# Fitting an antibody to a TetR family regulator

The starting design is an antibody Fv that lays its heavy-chain loops across a partly helical face of a TetR family transcriptional regulator from the Sinorhizobium/Ensifer group. All structures and binding outcomes here are a model's predictions, not measurements.

Target sequence: MLRHYEQANTILPDGIKLLDEVFTEILTDKGLPRDCEAAARIATALFSIYLSGVRERDRLRQMVEVG

Starting design: VH: EVQLVESGGGLVQPGGSLRLSCAASGFDLKYYGIHWVRQAPGKGLEWVASILPVFSLRSYADSVKGRFTISADTSKNTAYLQMNSLRAEDTAVYYCARAQFINEGPYVLSEYIDYWGQGTLVTVSS VL: DIQMTQSPSSLSASVGDRVTITCRASQSISYSVAWYQQKPGKAPKLLIYSDSTLQSGVPSRFSGSRSGTDFTLTISSLQPEDFATYYCQQSGYTIGTLTFGQGTKVEIK

Folding the sequences together gives this model.
């Protein structure tokens, strides 16, 4: 989160698609179906990290796995 | 042209069930917050449930938890509201609505509805 | 949950009047407010989002503002077509939850 965070802006479909791409990679690696409780927790964590200002794919992935 | 078309409303007895559909066109439903908002005759707007289909993230108003289930079929670009154990106080026009997200700052998420359907009437009466 | 207290619940005004409708959030937080117009027998329509941003196609006589937890919708010169009920709306703490004010019915004298 350093010194640069996302401005107050409408989250365009591209931002949601980025989160979906990261989400999909994580689910594939863990062998989880998309519509299960574990998947829902991962999605919530990803969204929270995104809202904190993290916008880069690799950082989103790293922060979800550490947290 | 963004459109949301609700269907499935009707007359049902207390304790009965009904399934509402919301057919979306002009956008990919998968990536938006989809909400059901109801309005009892002569009353204000009441939020009921939502889904963000891409993540299967669902939320429900306390008044409907355990009785209503929201879902989506992204291949049909359609959202659904399954309503069970219906009560007289569930009588309302049910609107389907599309929401945009705004990241207001760290950990602050707002939503606003940019398109509404025309609604479908549900009447729960003995 | 966040509660929105909207006032007044109804008002009567003449064409050309300035009309002010207020919503107060129960909590001091950064969520923005949206305003909707609903005419009898019709679905609601978005007027303003992000406190003060006018939706495309909405007349410039509509404006929104914020002061702390007080949010205001203003119609600078009321027109006959503005006879409607107005709702404010904010997000809740849980992703996907919304809260509406109880509505303000604007009647033309």
């Amino acid at each position: 989160m350093l010194r640069h965070y996302e401005q107050a802006n409408t989250i365009l479909p591209d931002g949601i698609k980025l989160l979906d791409e990261v989400f999909t990679e994580i689910l594939t690696d863990k062998g989880l179906p998309r519509d299960c409780e574990a998947a829902a927790r991962i999605a919530t964590a990803l969204f929270s990290i995104y809202l904190s200002g993290v916008r880069e794919r690799d950082r989103l992935r790293q922060m979800v796995e550490v947290g | 042209e963004v459109q949301l078309v609700e269907s499935g409303g009707g007359l049902v007895q207390p304790g009965g069930s009904l399934r509402l559909s919301c057919a979306a066109s002009g956008f990919d439903l998968k990536y938006y917050g989809i909400h059901w908002v109801r309005q009892a005759p002569g009353k204000g707007l009441e939020w009921v449930a939502s889904i963000l289909p891409v993540f299967s993230l669902r939320s429900y108003a306390d008044s409907v938890k355990g009785r209503f289930t929201i879902s989506a079929d992204t291949s049909k670009n359609t959202a659904y509201l399954q309503m069970n154990s219906l009560r007289a106080e569930d009588t309302a026009v049910y609107y389907c609505a599309r929401a945009q997200f705004i990241n207001e700052g760290p950990y602050v998420l707002s939503e606003y509805i940019d398109y509404w359907g025309q609604g479908t009437l549900v009447t729960v009466s003995s | 949950d966040i509660q929105m207290t909207q006032s007044p619940s109804s008002l009567s005004a003449s064409v050309g009047d300035r009309v002010t409708i207020t919503c107060r959030a129960s909590q001091s937080i950064s969520y923005s407010v949206a305003w909707y117009q609903q005419k009898p027998g019709k679905a609601p329509k978005l007027l303003i989002y992000s406190d003060s941003t006018l939706q495309s196609g909405v007349p410039s006589r509509f404006s929104g503002s914020r002061s702390g937890t007080d949010f205001t919708l203003t119609i600078s010169s009321l027109q006959p077509e503005d006879f409607a009920t107005y709702y404010c709306q904010q997000s809740g703490y849980t992703i996907g939850t919304l809260t509406f004010g109880q509505g303000t019915k604007v009647e033309i004298k």

Numbering runs sequentially along each chain. In CDR-H2, heavy F55 lies against target L19, D20, F23, A43 and F47. In CDR-H3, heavy F101 and N103 form backbone hydrogen bonds with target I11 and N9. Heavy K30 and R58 make salt bridges with target D20 and D35, while light I95 reaches target F47. Each trial alters the template, meaning the best design so far.

## The surface around target F47 and I11

Heavy Y32 in CDR-H1 rests on target P13, and heavy F101 lies along target I11. Does swapping both, as Y32L and F101L, improve affinity?

No, predicted affinity drops. Heavy L101 keeps its hold on target I11, but heavy L32 loses target P13, and heavy N103 loses a hydrogen bond to target R55. Leucine may fit position 32 poorly, though the swaps are not separated.

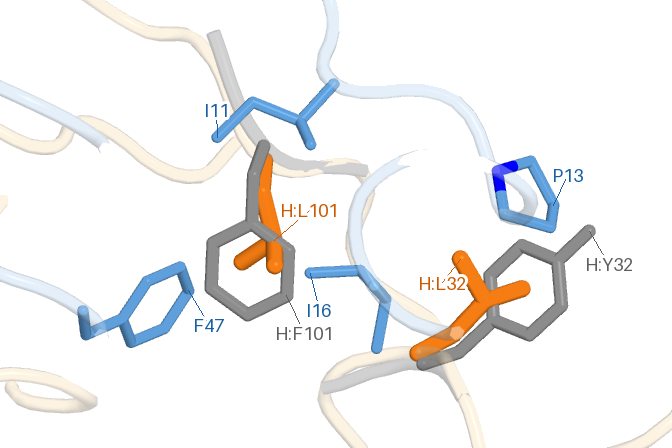
Heavy F101L and Y32L near target I11, P13, I16 and F47, with old side chains gray, new ones orange and target residues blue. Only one of the repeated predictions is pictured each time, with dashes for its possible hydrogen bonds; the description keeps to bonds found in a majority of the models.

Heavy S56 in CDR-H2 only grazes target D35. What is the net effect of pairing heavy S56V with F101L, beside target I11?

No net effect is predicted, and the template stays. Heavy V56 meets target R34 and D35, and heavy L101 keeps its backbone bond while turning toward target L12 and F47. Heavy F55 loses target D20 and F47, so gains and losses may cancel.

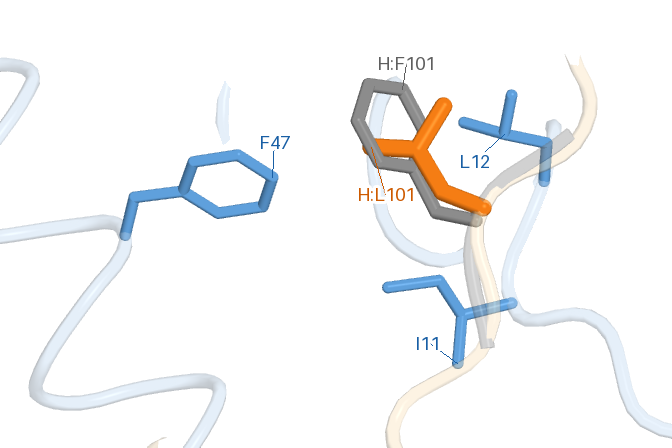
Heavy F101L with target I11, L12 and F47.

Heavy K30 pairs with target D20, heavy L52 and F55 share target F47, and heavy P106 touches target Y5. Is a variant with K30Y, L52F, F55L and P106L at least as good as the template?

No, its predicted binding falls far short. The pose shifts, and both the salt bridge and heavy F101's backbone bond disappear. Heavy L55 no longer reaches target L19, A43 or F47. Several anchors go together, so no single swap can be blamed.

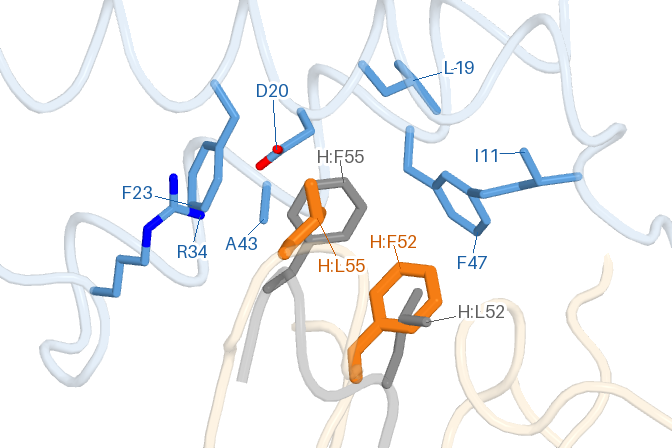
Heavy F55L and L52F among target L19, D20, F23, A43 and F47.

Heavy L52 sits against the ring of target F47. Is L52Y alone beneficial, detrimental or neutral?

It is predicted to be detrimental. The antibody adopts a different pose, in which heavy Y52 has no lasting contact with the target. A larger ring with a polar tip probably does not fit this hydrophobic spot.

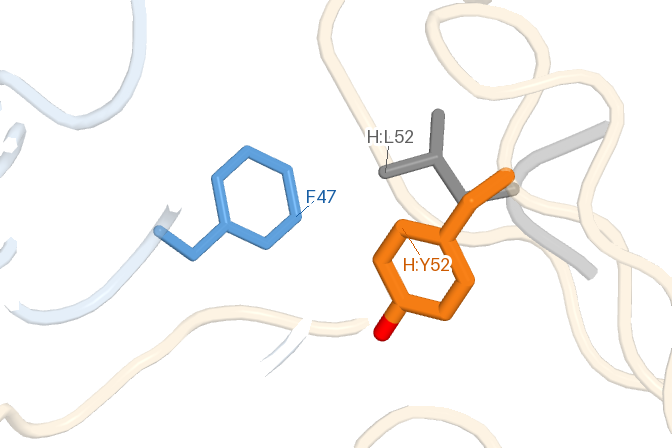
Heavy L52Y beside target F47.

Heavy F55 spans the patch around target F23, and heavy Q100 in CDR-H3 touches target T10. Do F55I and Q100Y raise affinity?

No, modelled affinity falls. Heavy Y100 still meets target T10, but heavy I55 loses target L19 and D20, and nearby heavy L57 lets go of target A40 and A43. A branched side chain may fill the patch less well than a flat ring.

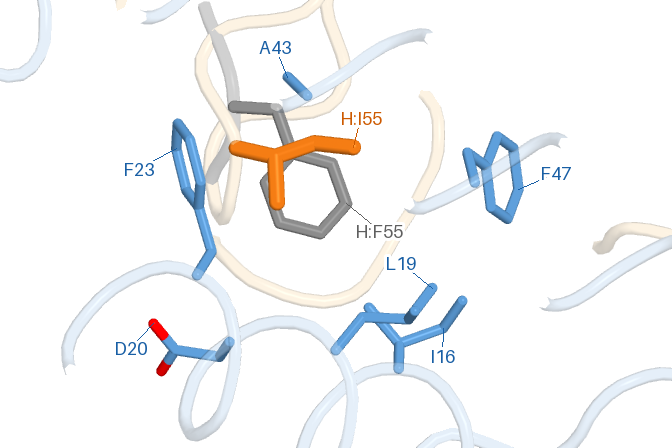
Heavy F55I with target L19, D20, F23, A43 and F47.

What happens to binding when heavy Y32, on target P13, and heavy F101, on target I11, undergo the swaps Y32F and F101W?

The model gives a net loss. Heavy F32 loses target P13. Heavy W101 reaches target I16 but gives up the backbone bond to target I11, while heavy L52 and F55 leave target F47. The bulky indole may be pushing the surfaces apart.

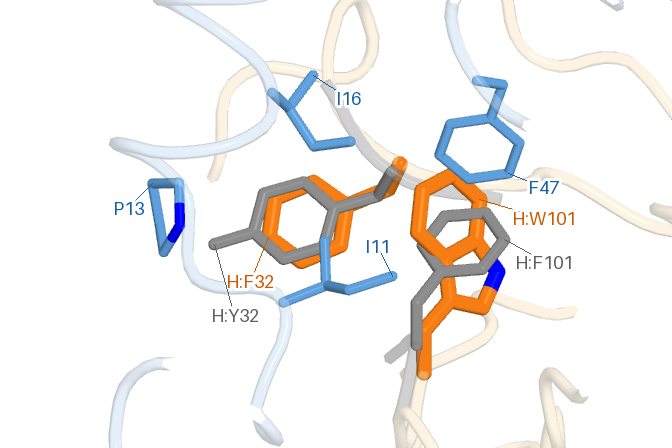
Heavy F101W and Y32F near target I11, P13, I16 and F47.

## The heavy loops from target T10 to D35

Heavy Y31 lies on target I16 and K17, and heavy V54 touches target D20 and bonds to target R34 through its backbone. Heavy S56 and G105 skim target D35 and L51, respectively. Does combining Y31W, V54T, S56P and G105P at least match the template?

No, it is expected to bind less well. Heavy W31 adds target P13 and D20, and heavy P56 settles against target D35. However, heavy Q100 loses target T10 and heavy N103 loses target I11. Replacing a flexible glycine with proline may distort CDR-H3, although any of the swaps could contribute.

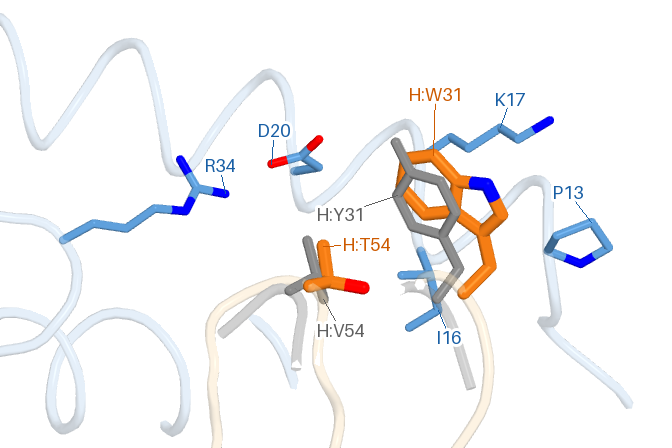
Heavy Y31W and V54T with target P13, I16, K17, D20 and R34.

Heavy F55 and L109 both touch target F47, heavy Q100 meets target T10, and heavy Y107 rests on target S48 and S52. Is the combination of F55V, Q100S, Y107Q and L109I helpful, harmful or neutral?

It is predicted to be very harmful. Heavy V55 keeps only target F23 and A43, heavy I109 loses target F47, and the side-chain contacts at heavy 100 and 107 vanish. Thinner packing across the interface is the likely cause.

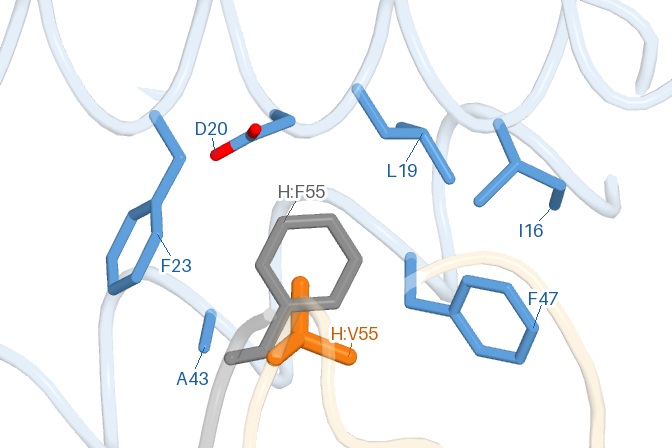
Heavy F55V with target L19, D20, F23, A43 and F47.

Heavy Y31 covers target I16 and K17, while heavy Y112 in CDR-H3 brushes target T10. Do Y31H and Y112E improve affinity?

No, computed affinity declines. Heavy H31 keeps the same partners, but heavy E112 makes no stable contact, and heavy N103 loses its bond to target R55. The smaller ring or the added negative charge could be responsible.

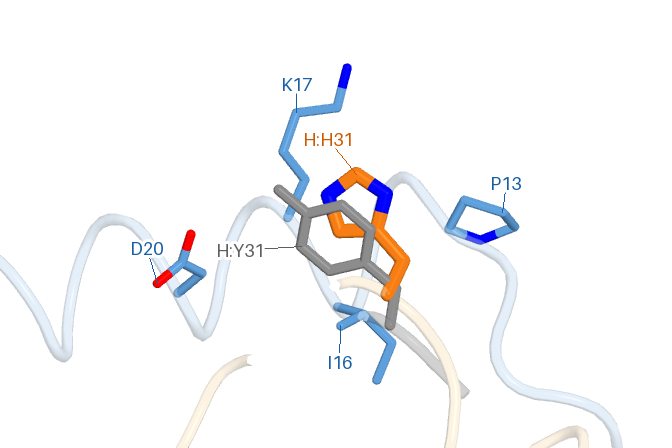
Heavy Y31H near target P13, I16, K17 and D20.

Heavy S56 sits at the margin of target D35. What is the net effect of S56P by itself?

A net gain in binding is predicted, and this variant becomes the template. Heavy P56 nestles against target D35 and heavy V54 picks up target I16, although heavy F55 loses target D20 and F47. Proline may hold CDR-H2 in a useful shape. Its companions probably masked that benefit when it appeared earlier.

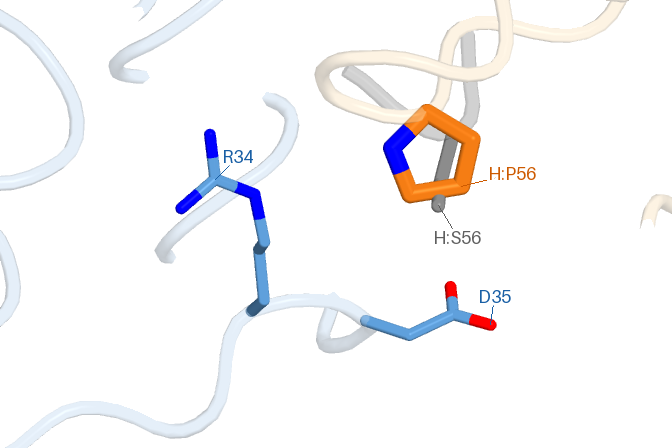
Heavy S56P beside target R34 and D35.

In this template, heavy Y32 still rests on target P13, and heavy Y112 has no persistent partner. Does a variant with Y32H and Y112R hold its own?

Yes, it surpasses the template in predicted binding, and both swaps carry forward. Heavy H32 only skims target P13, which heavy Y31 now covers, and heavy R112 just reaches target T10. These faint contacts do not explain the gain. Arginine here and glutamate earlier hint at a charge preference, but neither is tried alone.

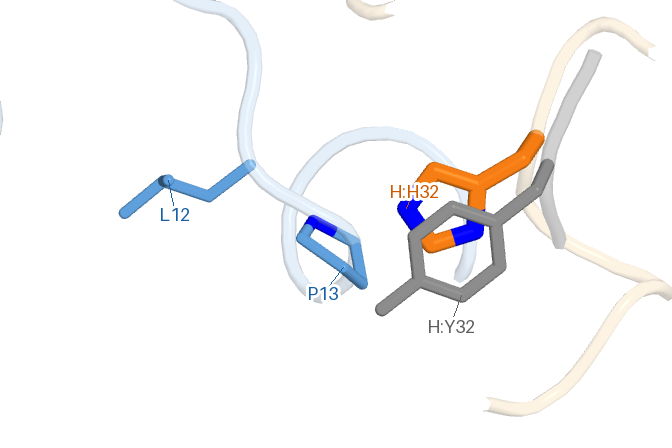
Heavy Y32H near target L12 and P13.

## The central patch and the CDR-H3 loop

Heavy F55 now contacts target L19, F23 and A43. Heavy N103 hydrogen-bonds with target N9, R55 and the backbone of L51. Are F55Y and N103F together beneficial, detrimental or neutral?

They are strongly detrimental in the prediction, which yields no reliable pose. Plausibly, the added hydroxyl is unwelcome in a hydrophobic patch, or phenylalanine cannot replace asparagine's compact polar side chain.

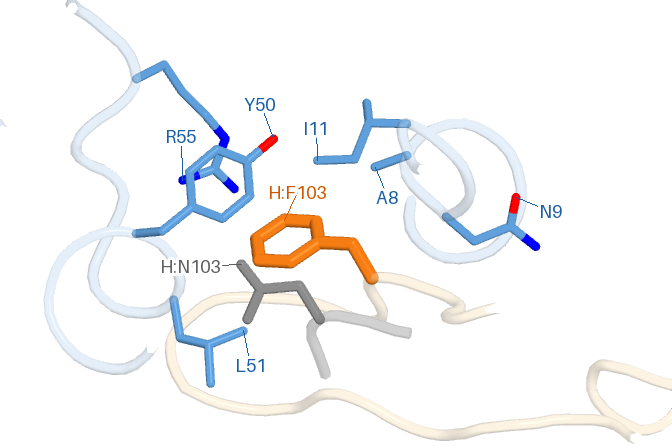
Heavy N103F with target N9, I11, Y50, L51 and R55.

Heavy V54 touches target I16 and D20, next to heavy F55 on target F23. Do V54Q and F55K strengthen binding?

No, predicted affinity drops sharply, and the model cannot place the antibody with confidence. Both swaps exchange hydrophobic side chains for polar ones, and burying lysine's charge would probably be costly.

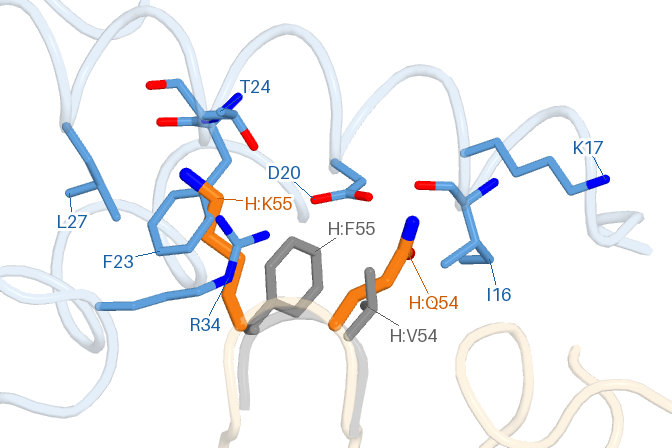
Heavy F55K and V54Q laid onto the template's pose, near target I16, D20, F23 and R34.

Heavy H32 skims target P13, heavy P56 meets target D35, heavy F101 contacts target I11 and F47, and heavy V108 grazes target L51. What is the net effect of H32Y, P56V, F101L and V108T?

A net loss is expected. Heavy Y32 regains target P13 and heavy L101 keeps its partners, but heavy F55 loses its backbone bond to target R34. Undoing swaps from the earlier gains, particularly the proline, may account for it.

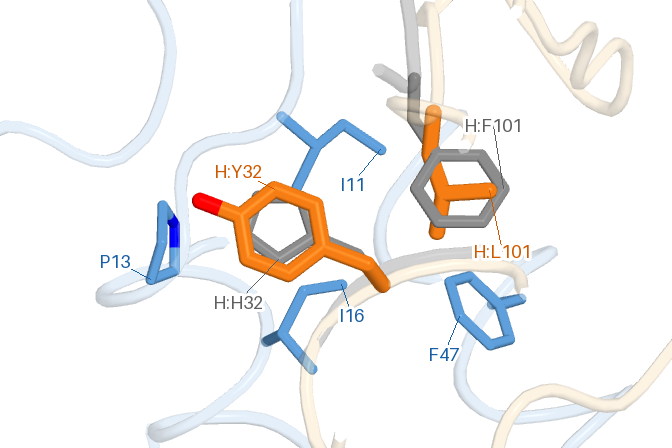
Heavy F101L and H32Y near target I11, P13, I16 and F47.

Heavy P106 brushes target L51 and S52, while heavy Y107 lies on target S48 and S52 and shares a backbone bond with target L51. Light S30 and Y31 in CDR-L1 make no regular contact. Is heavy P106G and Y107S, with light S30Y and Y31S, at least as good as the template?

Yes, its predicted binding is better, and all four swaps are kept. Heavy G106 loses contact, heavy S107 only grazes the target, and the light positions remain unengaged. Heavy N103 trades its hydrogen bonds to target R55 and L51 for one to target E6. A more flexible CDR-H3 may settle more comfortably, but the contacts leave the cause uncertain.

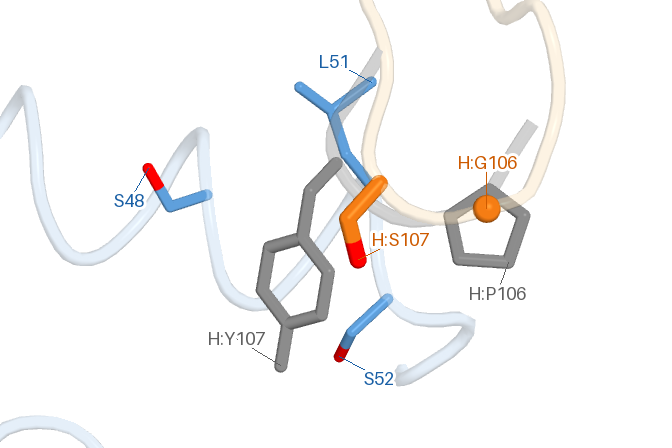
Heavy Y107S and P106G beside target S48, L51 and S52.

## The whole interface

The best design carries heavy Y32H, S56P, P106G, Y107S and Y112R, plus light S30Y and Y31S. It is predicted to bind far better than the start, with a confidently modelled interface.

Final design: VH: EVQLVESGGGLVQPGGSLRLSCAASGFDLKYHGIHWVRQAPGKGLEWVASILPVFPLRSYADSVKGRFTISADTSKNTAYLQMNSLRAEDTAVYYCARAQFINEGGSVLSERIDYWGQGTLVTVSS VL: DIQMTQSPSSLSASVGDRVTITCRASQSIYSSVAWYQQKPGKAPKLLIYSDSTLQSGVPSRFSGSRSGTDFTLTISSLQPEDFATYYCQQSGYTIGTLTFGQGTKVEIK

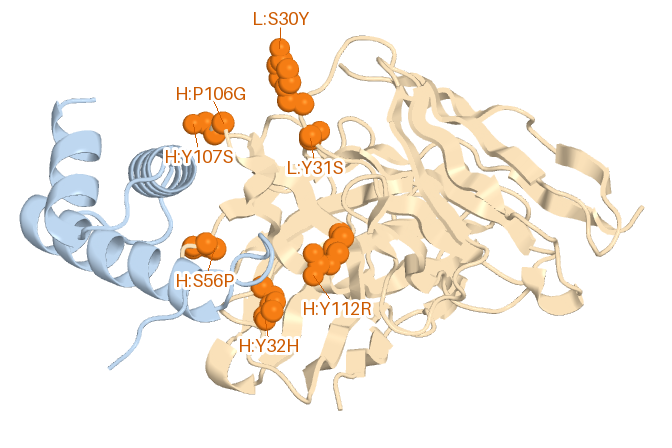
The final complex, with the target pale blue, the binder pale orange and side chains that differ from the start as orange spheres.

The predictions favor a hydrophobic centre. Heavy F55 covers target L19, F23 and A43, heavy L57 meets target A40 and A43, and heavy L52, F101 and L109 join light I95 around target F47. Every variant replacing heavy F55 fares worse, though each carries other swaps too.

Around that centre, they favor tyrosine at heavy 31 over target P13, I16 and K17, proline at heavy 56, and arginine at heavy 58 against target D35. In CDR-H3, they favor preserving the backbone bonds from heavy F101 and N103 to target I11 and N9, with asparagine's side chain available for hydrogen bonding. Histidine at heavy 32, small residues at heavy 106 and 107, and arginine at heavy 112, which ends up bonded to target T10, are supported only in combination.

The predictions argue against tyrosine at heavy 52 and, less directly, against smaller or polar residues at heavy 55 and bulky replacements at heavy 101 or 103. Added contacts alone are a poor guide to what this target is predicted to prefer.